A glycine sat in the middle of this site, and with no side chain of its own it offered a binder little more than its backbone and a shallow surface to press against. It belonged to CTLDcp3, a protein from the prawn *Macrobrachium*, and the binder set against it was a 92-residue minibinder. Both the structures and the changes in binding came from a structure prediction model, and nothing was measured at the bench.

Target, CTLDcp3: MQEKQEQVEGKLQEIQEKQEHIEGKLQEMQEKLQHVDINLQVPCPVPYTDVGGKCLYFHTATNDTWLNKETLCIGLDGHLLKIDDANLFYDIVNHVKAKEPDTTYFWIGGSDAATEGDWRWTDYTKVKMGTPFWGTYSMKTPQLQEPQGGTRENCICLNKNLMFYFHDYSCNYEFAGICEHNES

Starting binder: DDDDDDADGFYQLVLLYKKNGKEKSILSKPIRLKSESGAKREIERYLKKVGLKAKVKVKYNKKKKRYEVTELVPDDDDDDDVEVIHAVFLRR

The predicted pose of the binder on its target:
């Protein structure tokens, strides 16, 4: 019994060491693949497509609440879109005009529902306030050009009819949504 | 405590499919699932409702805490041009 336990423990240790070695090799290969990917485009996984260098999916098949759209994006290995770059914003605008002509409203990943007035993306980074992203409608009352924080309008939507600027809407409104694939 | 409790819980179906060339989706209400066989029966039921009689294989992904369809075989040609793009039960 003592010798059999020592033999099993020895094999377990050997297996564990092999696993650690394999994990190290996988890490090294993943790093090398990232360097190669700079020069080779990797296709977006279905149903995502390449828009502005990001894998995005414009879900227009049904309208739903902000939370249900986020849930759908999570099920597709993604999240509601984060827009923190003006070039990406422009690419989104062009894509929707060309490919989604019948859809006006798109949920994206910004919300202040957790802490009123504190607008955050689904990854908890801050939403950039003011121009160029926020429209005047969401800010026409406050002198500080920030969206009016409140429990009624806690989610960010792109509105095609308002030049795609960010506007805050009730999270219970049912709109299309834009999913961004999780980078791994 | 229980390893089986990781898979036992409430889940919502996220189903993305095409029917007659049009993209469609279902986000279900939460339902209780306890096993891969229970998830298989529920997914096959939803597929039948959208016009696809198929057998599926379902695996529980412990890392992502969800049931995933890993194989789908249509039973016959009465699917009315239904193509499944994605099907998972997401933990709620």
């Amino acid at each position: 019994m003592q010798e059999k336990q020592e033999q099993v423990e020895g094999k377990l240790q050997e297996i564990q060491e092999k696993q650690e070695h394999i994990e190290g090799k996988l890490q090294e290969m993943q790093e090398k693949l990232q360097h190669v990917d700079i020069n080779l485009q990797v296709p977006c996984p279905v149903p995502y497509t390449d828009v502005g260098g990001k894998c995005l999916y414009f879900h227009t098949a049904t309208n739903d609440t902000w939370l249900n759209k986020e849930t759908l994006c999570i099920g597709l290995d993604g999240h509601l879109l984060k827009i923190d770059d003006a070039n990406l914003f422009y690419d989104i605008v062009n894509h929707v005009k060309a490919k989604e002509p019948d859809t006006t409203y798109f949920w994206i990943g910004g919300s202040d529902a957790a802490t009123e007035g504190d607008w955050r993306w689904t990854d908890y980074t801050k939403v950039k306030m003011g121009t160029p992203f926020w429209g005047t409608y969401s800010m026409k009352t406050p002198q500080l050009q920030e969206p009016q924080g409140g429990t009624r309008e806690n989610c960010i939507c792109l509105n095609k009819n308002l030049m795609f600027y960010f506007h805050d809407y009730s999270c219970n409104y049912e709109f299309a949504g834009i999913c961004e694939h999780n980078e791994s | 405590d229980d390893d089986d409790d990781d898979a036992d819980g409430f889940y919502q179906l996220v189903l993305l499919y095409k029917k007659n060339g049009k993209e469609k989706s279902i986000l279900s209400k939460p339902i209780r699932l306890k096993s891969e066989s229970g998830a298989k029966r529920e997914i096959e039921r939803y597929l039948k409702k959208v016009g696809l009689k198929a057998k599926v294989k379902v695996k529980y992904n412990k890392k992502k805490k969800r049931y995933e369809v890993t194989e789908l075989v249509p039973d016959d040609d009465d699917d009315d041009d239904v193509e499944v793009i994605h099907a998972v039960f997401l933990r709620r």

The glycine was the target's Gly75. Near it in the modelled complex lay the target's helix residues Asn68, Thr71, Leu72, Ile74 and Leu76, then Asp77 in a loop, with Pro47, Tyr57 and His59 also in the site. The binder met them mostly with strands. Its Val14, Leu16, Leu27, Val88 and Leu90 supplied greasy contacts, while Glu23, Ser25, Lys64, Arg66 and His86 supplied polar ones. Each mutant was built on the best design so far, called the parent, and swaps were kept only when the prediction improved.

The first mutant paired L16S with L90M, on two of the binder's strands. Leu16 had packed against the target's Pro47 and Tyr57, and Leu90 against its Thr71 and Ile74. Predicted target affinity versus the parent: far lower. The model could not place this mutant with confidence, so no new contacts could be read. Serine is small and polar, a poor match for a greasy contact, which may have contributed, but the two swaps were not separated.

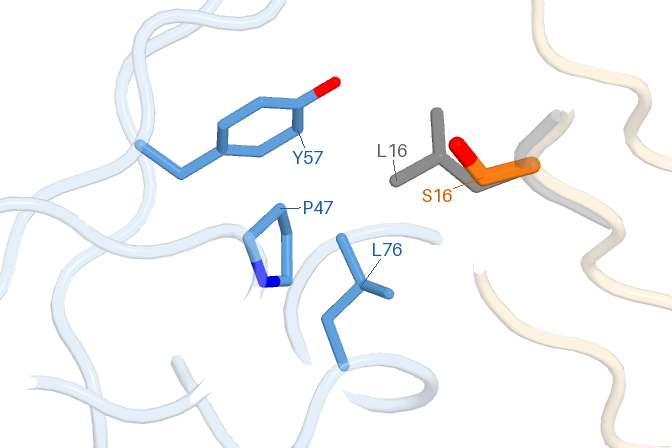
Close-up of L16S laid onto the earlier design's pose, with the old side chain gray, the new one orange, and the target's Pro47, Tyr57 and Leu76 blue. Only one of the repeated predictions is pictured each time, with dashes for its possible hydrogen bonds; the text counts only contacts that most of the models share.

Next came Q12R with F89L. The binder's Gln12, on its first strand, had made only slight contact with the target's Thr71, and Phe89, on the last strand, had no steady contact with the target. Against CTLDcp3, this mutant was predicted to perform better than the parent. Arg12 gained a hydrogen bond to the target's Asn68, while Leu89 still touched nothing steadily. The new bond was a plausible reason, though F89L could have shared in the gain. Both swaps were carried forward into a new parent.

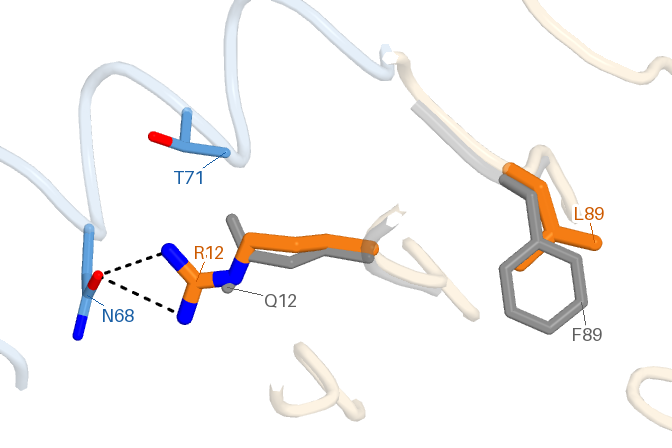
Close-up of Q12R and F89L, with the target's Asn68 and Thr71 drawn.

H86V and V88M were then tried together on the binder's last strand. His86 had hydrogen-bonded to the backbone of the target's Gly75 and packed on its Leu76, and Val88 had packed on Gly75. With both swaps engineered in, the target was predicted to find a much looser partner. Val86 kept the Leu76 contact but lost the hydrogen bond, which a valine side chain cannot make, and Met88 still packed on Gly75. The lost bond probably mattered, but the longer methionine could not be ruled out.

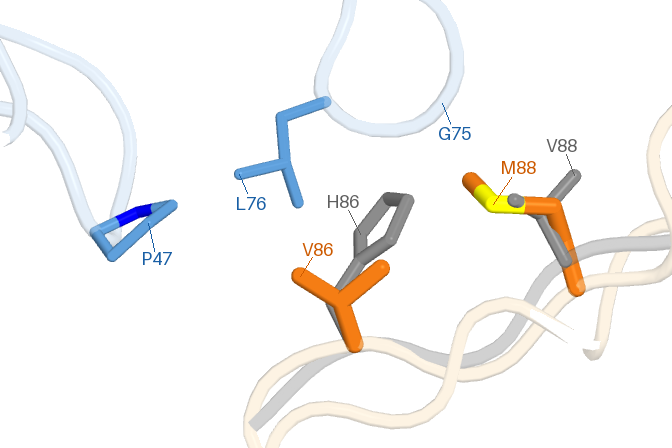
Close-up of H86V and V88M, with the target's Pro47, Gly75 and Leu76 drawn.

The next mutant joined V14T to E23L. The binder's Val14 had packed on the target's Leu72 and Gly75, and Glu23, on the neighbouring strand, had hydrogen-bonded to the target's Tyr57. The predicted interface was likely much worse than the parent's, and no trustworthy placement came out. Threonine is more polar than valine, and a leucine side chain cannot hydrogen-bond, so either swap might have been to blame.

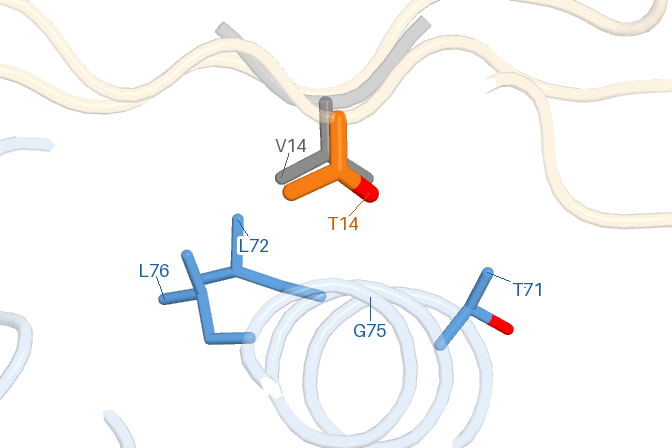
Close-up of V14T, with the target's Thr71, Leu72, Gly75 and Leu76 drawn.

V88I changed one residue by a single carbon. Val88 had packed on the target's Gly75. For this mutant, the predicted strength of binding shrank greatly. Ile88 still packed on Gly75, so the contacts did not explain the drop. Slight crowding from the larger side chain was a possible cause.

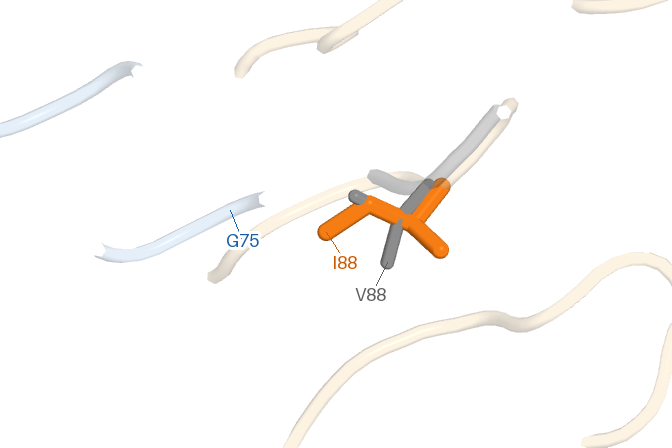
Close-up of V88I, with the target's Gly75 drawn.

L16A returned to the binder's first strand, where Leu16 packed on the target's Pro47 and Tyr57. Within the binder, this swap was predicted to decrease affinity for the target by a large margin. The model gave no reliable position for Ala16. Alanine is greasy but much smaller, and it probably left those two target residues poorly covered.

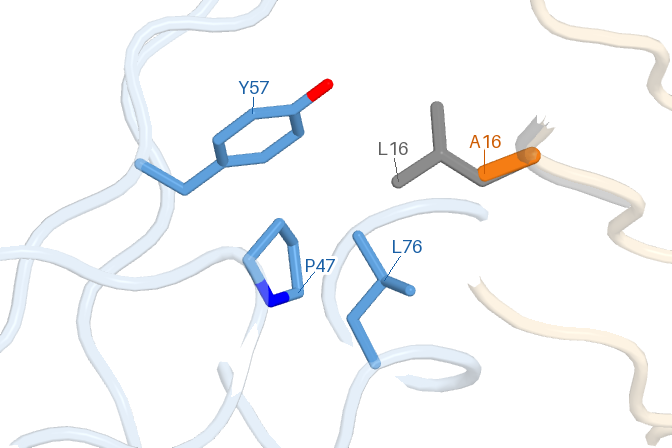
Close-up of L16A laid onto the earlier design's pose, with the target's Pro47, Tyr57 and Leu76 drawn.

R66K exchanged one positive side chain for another on the binder's fifth strand. Arg66 had formed a salt bridge with the target's Asp77. Predicted target affinity versus the parent: far lower. The mutant's pose was too uncertain to show what Lys66 did. Because lysine keeps the positive charge, lost charge could not be the reason, and the contacts offered no other.

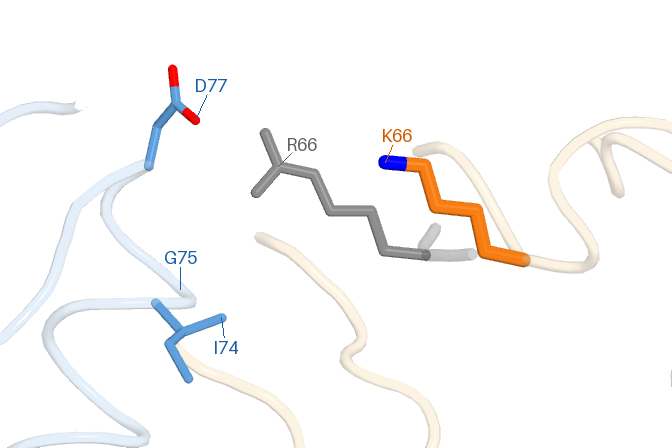
Close-up of R66K, with the target's Ile74, Gly75 and Asp77 drawn.

E23R reversed the charge at the binder's Glu23, which had hydrogen-bonded to the target's Tyr57. Against the target, the mutant was predicted to perform far worse than the parent, again without a dependable pose. Arginine can also hydrogen-bond, so the reversed charge or the longer side chain seemed the likelier problem.

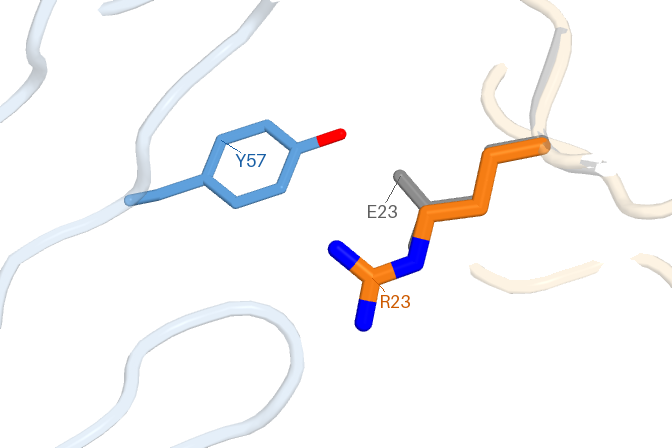
Close-up of E23R laid onto the earlier design's pose, with the target's Tyr57 drawn.

H86W put a large aromatic side chain where the binder's His86 had hydrogen-bonded to the backbone of the target's Gly75 and packed on Leu76. With Trp86 in the binder, the target was expected to find a much looser partner. No confident arrangement emerged. Tryptophan is considerably bulkier than histidine and probably did not fit in its place.

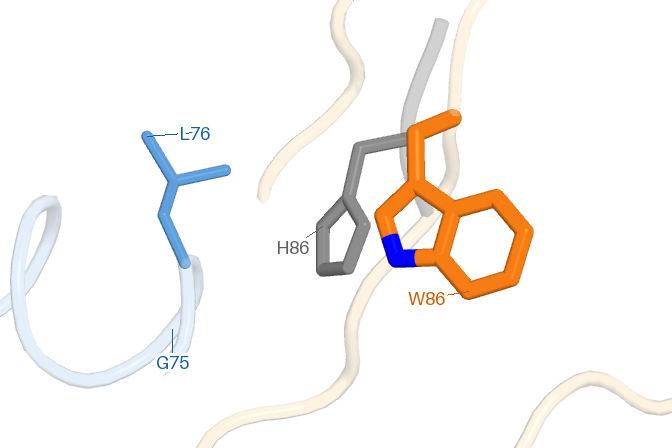
Close-up of H86W laid onto the earlier design's pose, with the target's Gly75 and Leu76 drawn.

L16I was paired with L90Q. The binder's Leu16 had packed on the target's Pro47 and Tyr57, and Leu90 on its Thr71 and Ile74. The predicted interface was likely about equal to the parent's, and the parent was kept. Ile16 made only light contact with the target's Tyr57 and Leu76, while Gln90 packed on Ile74 and Gly75. Elsewhere, the binder's Val14 gained the target's Leu76 and its Leu27 lost Thr71. These gains and losses may have roughly cancelled out.

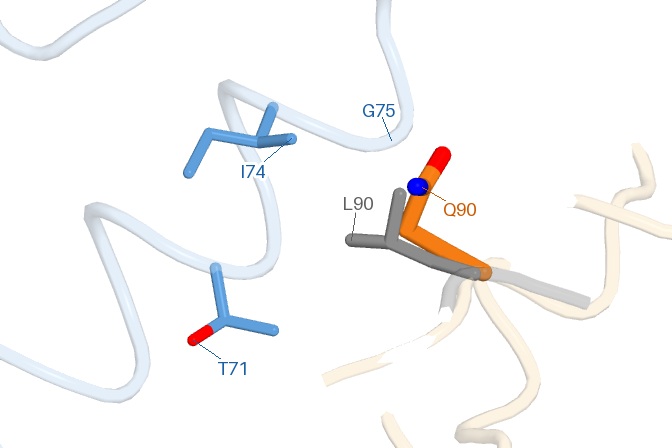
Close-up of L90Q, with the target's Thr71, Ile74 and Gly75 drawn.

L27Y was made on the binder's second strand, where Leu27 packed on the target's Asn68 and Thr71. For this mutant, the predicted strength of binding shrank greatly, and Tyr27 could not be placed with confidence. Tyrosine is larger, carries a hydroxyl and was probably a poor fit in leucine's place.

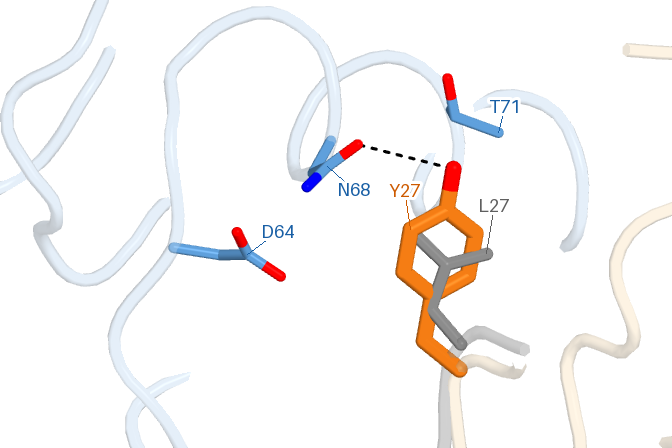
Close-up of L27Y, with the target's Asp64, Asn68 and Thr71 drawn.

L27E put a negative charge at the same position, in place of the leucine that packed on the target's Asn68 and Thr71. The swap was predicted to decrease the binder's affinity for the target by a large margin, and the model settled on no clear pose. A charged side chain was likely a poor substitute for a greasy one there.

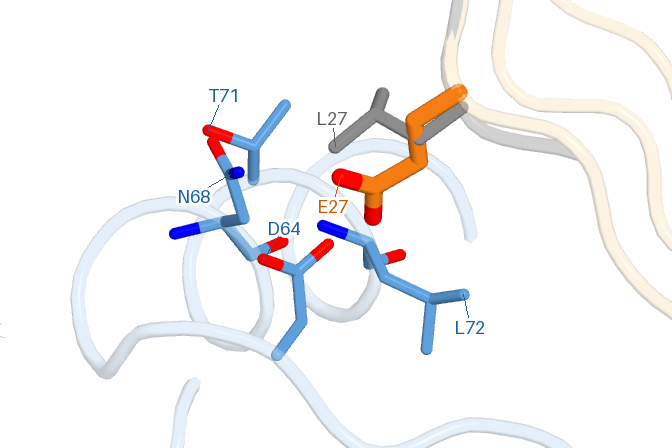
Close-up of L27E, with the target's Asp64, Asn68, Thr71 and Leu72 drawn.

L16F kept the binder's position 16 greasy but made it aromatic. Leu16 had packed on the target's Pro47 and Tyr57. Predicted target affinity versus the parent: far lower. The new ring had no reliable placement. Phenylalanine is bulkier than leucine, so the space was probably too tight for it.

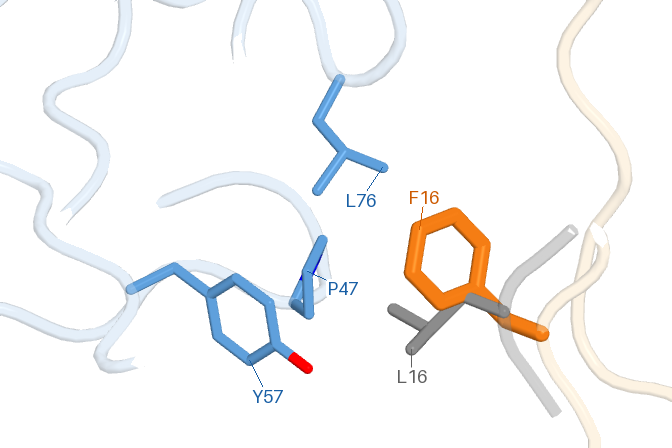
Close-up of L16F laid onto the earlier design's pose, with the target's Pro47, Tyr57 and Leu76 drawn.

R66N removed the positive charge from the binder's Arg66, the residue in a salt bridge with the target's Asp77. Against the target, the mutant was predicted to perform about on par with the parent, which stayed in place. Asn66 made no steady contact with the target. The salt bridge therefore looked dispensable in the model, which left the R66K result no easier to explain.

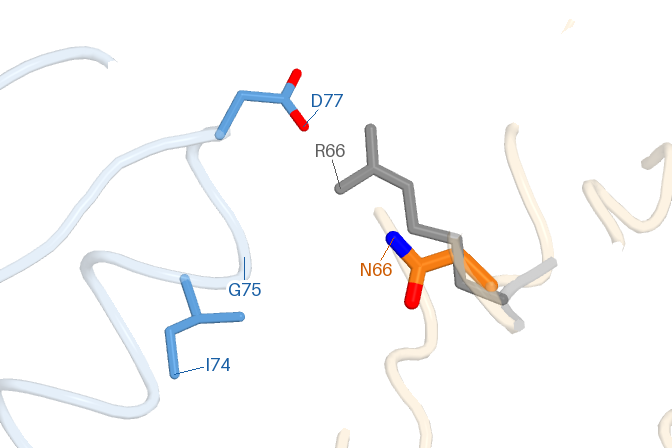
Close-up of R66N, with the target's Ile74, Gly75 and Asp77 drawn.

L16Y placed another aromatic side chain at the binder's Leu16, which had packed on the target's Pro47 and Tyr57. With this swap, the target was predicted to find a much looser partner, and the pose was again unreliable. As with phenylalanine, the extra bulk was a likely cause.

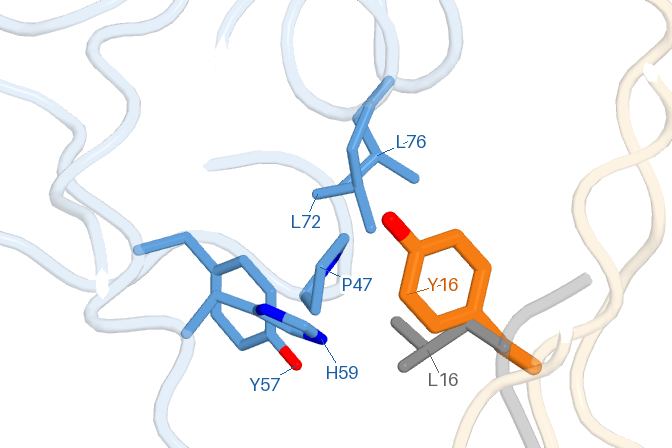
Close-up of L16Y laid onto the earlier design's pose, with the target's Pro47, Tyr57, His59, Leu72 and Leu76 drawn.

P30L changed a loop residue of the binder. Pro30 had no steady contact with the target. The predicted interface was likely better than the parent's, and the swap was carried forward. Leu30 touched nothing on the target either, but the binder's Val14 gained a contact with the target's Leu76 and its Arg92 gained one with Thr71, while Leu90 lost Thr71. Proline stiffens a backbone, so its removal may have let the binder settle slightly differently.

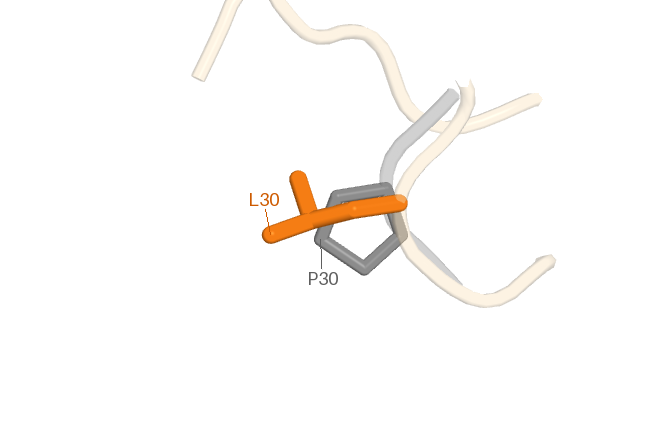
Close-up of P30L, with no target residue close enough to be drawn.

L27S was built on that new parent. The binder's Leu27 still packed on the target's Asn68 and Thr71. For this mutant, the predicted strength of binding shrank greatly, with no confident pose for Ser27. Serine is smaller and more polar, and probably gave up most of the greasy contact.

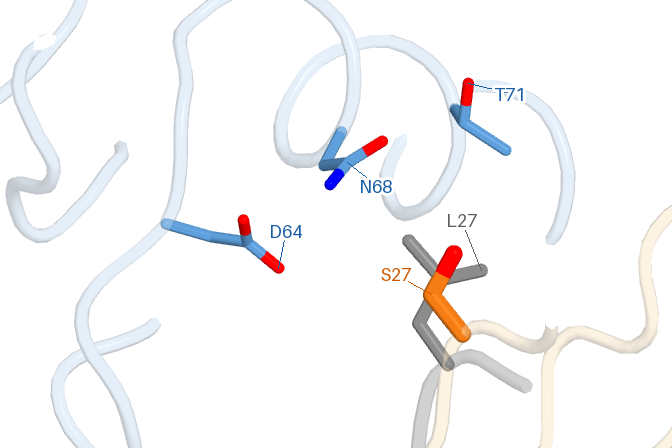
Close-up of L27S, with the target's Asp64, Asn68 and Thr71 drawn.

The best design therefore carried Q12R, F89L and P30L, and was predicted to be far better than the starting binder.

Final binder: DDDDDDADGFYRLVLLYKKNGKEKSILSKLIRLKSESGAKREIERYLKKVGLKAKVKVKYNKKKKRYEVTELVPDDDDDDDVEVIHAVLLRR

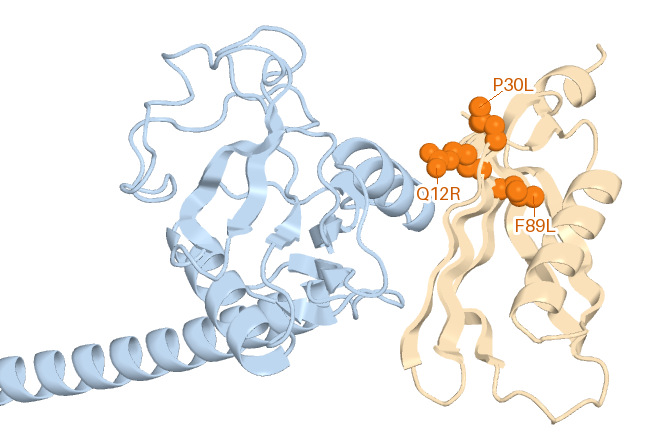
The whole final complex, with the target pale blue, the binder pale orange, and the side chains that differ from the start shown as orange spheres.

Taken together, the predictions favored a binder that met this target with greasy side chains of closely matched size, backed by a few polar contacts. Position 16, facing the target's Pro47 and Tyr57, favored leucine. Alanine, phenylalanine and tyrosine each cost a great deal, and isoleucine was tolerated only in a mutant that also carried L90Q. Position 27, against Asn68 and Thr71, also favored leucine over tyrosine, glutamate or serine.

Around Gly75, valine was favored at position 88, where even isoleucine was costly. Histidine was favored at 86, where tryptophan failed alone and valine failed alongside V88M. Glutamate was favored at 23, near Tyr57, and arginine there was best avoided. Valine at 14 looked useful, but its only replacement was tested together with E23L. Position 90 accepted glutamine alongside L16I, while methionine there was never judged alone.

Charge next to Asp77 was a less certain lesson. At position 66 asparagine did about as well as arginine, yet lysine did far worse. Arginine at 12 brought a hydrogen bond to Asn68, though its benefit was never separated from F89L. P30L, by contrast, improved the prediction by itself without touching the target, a reminder that residues outside the interface were also worth testing.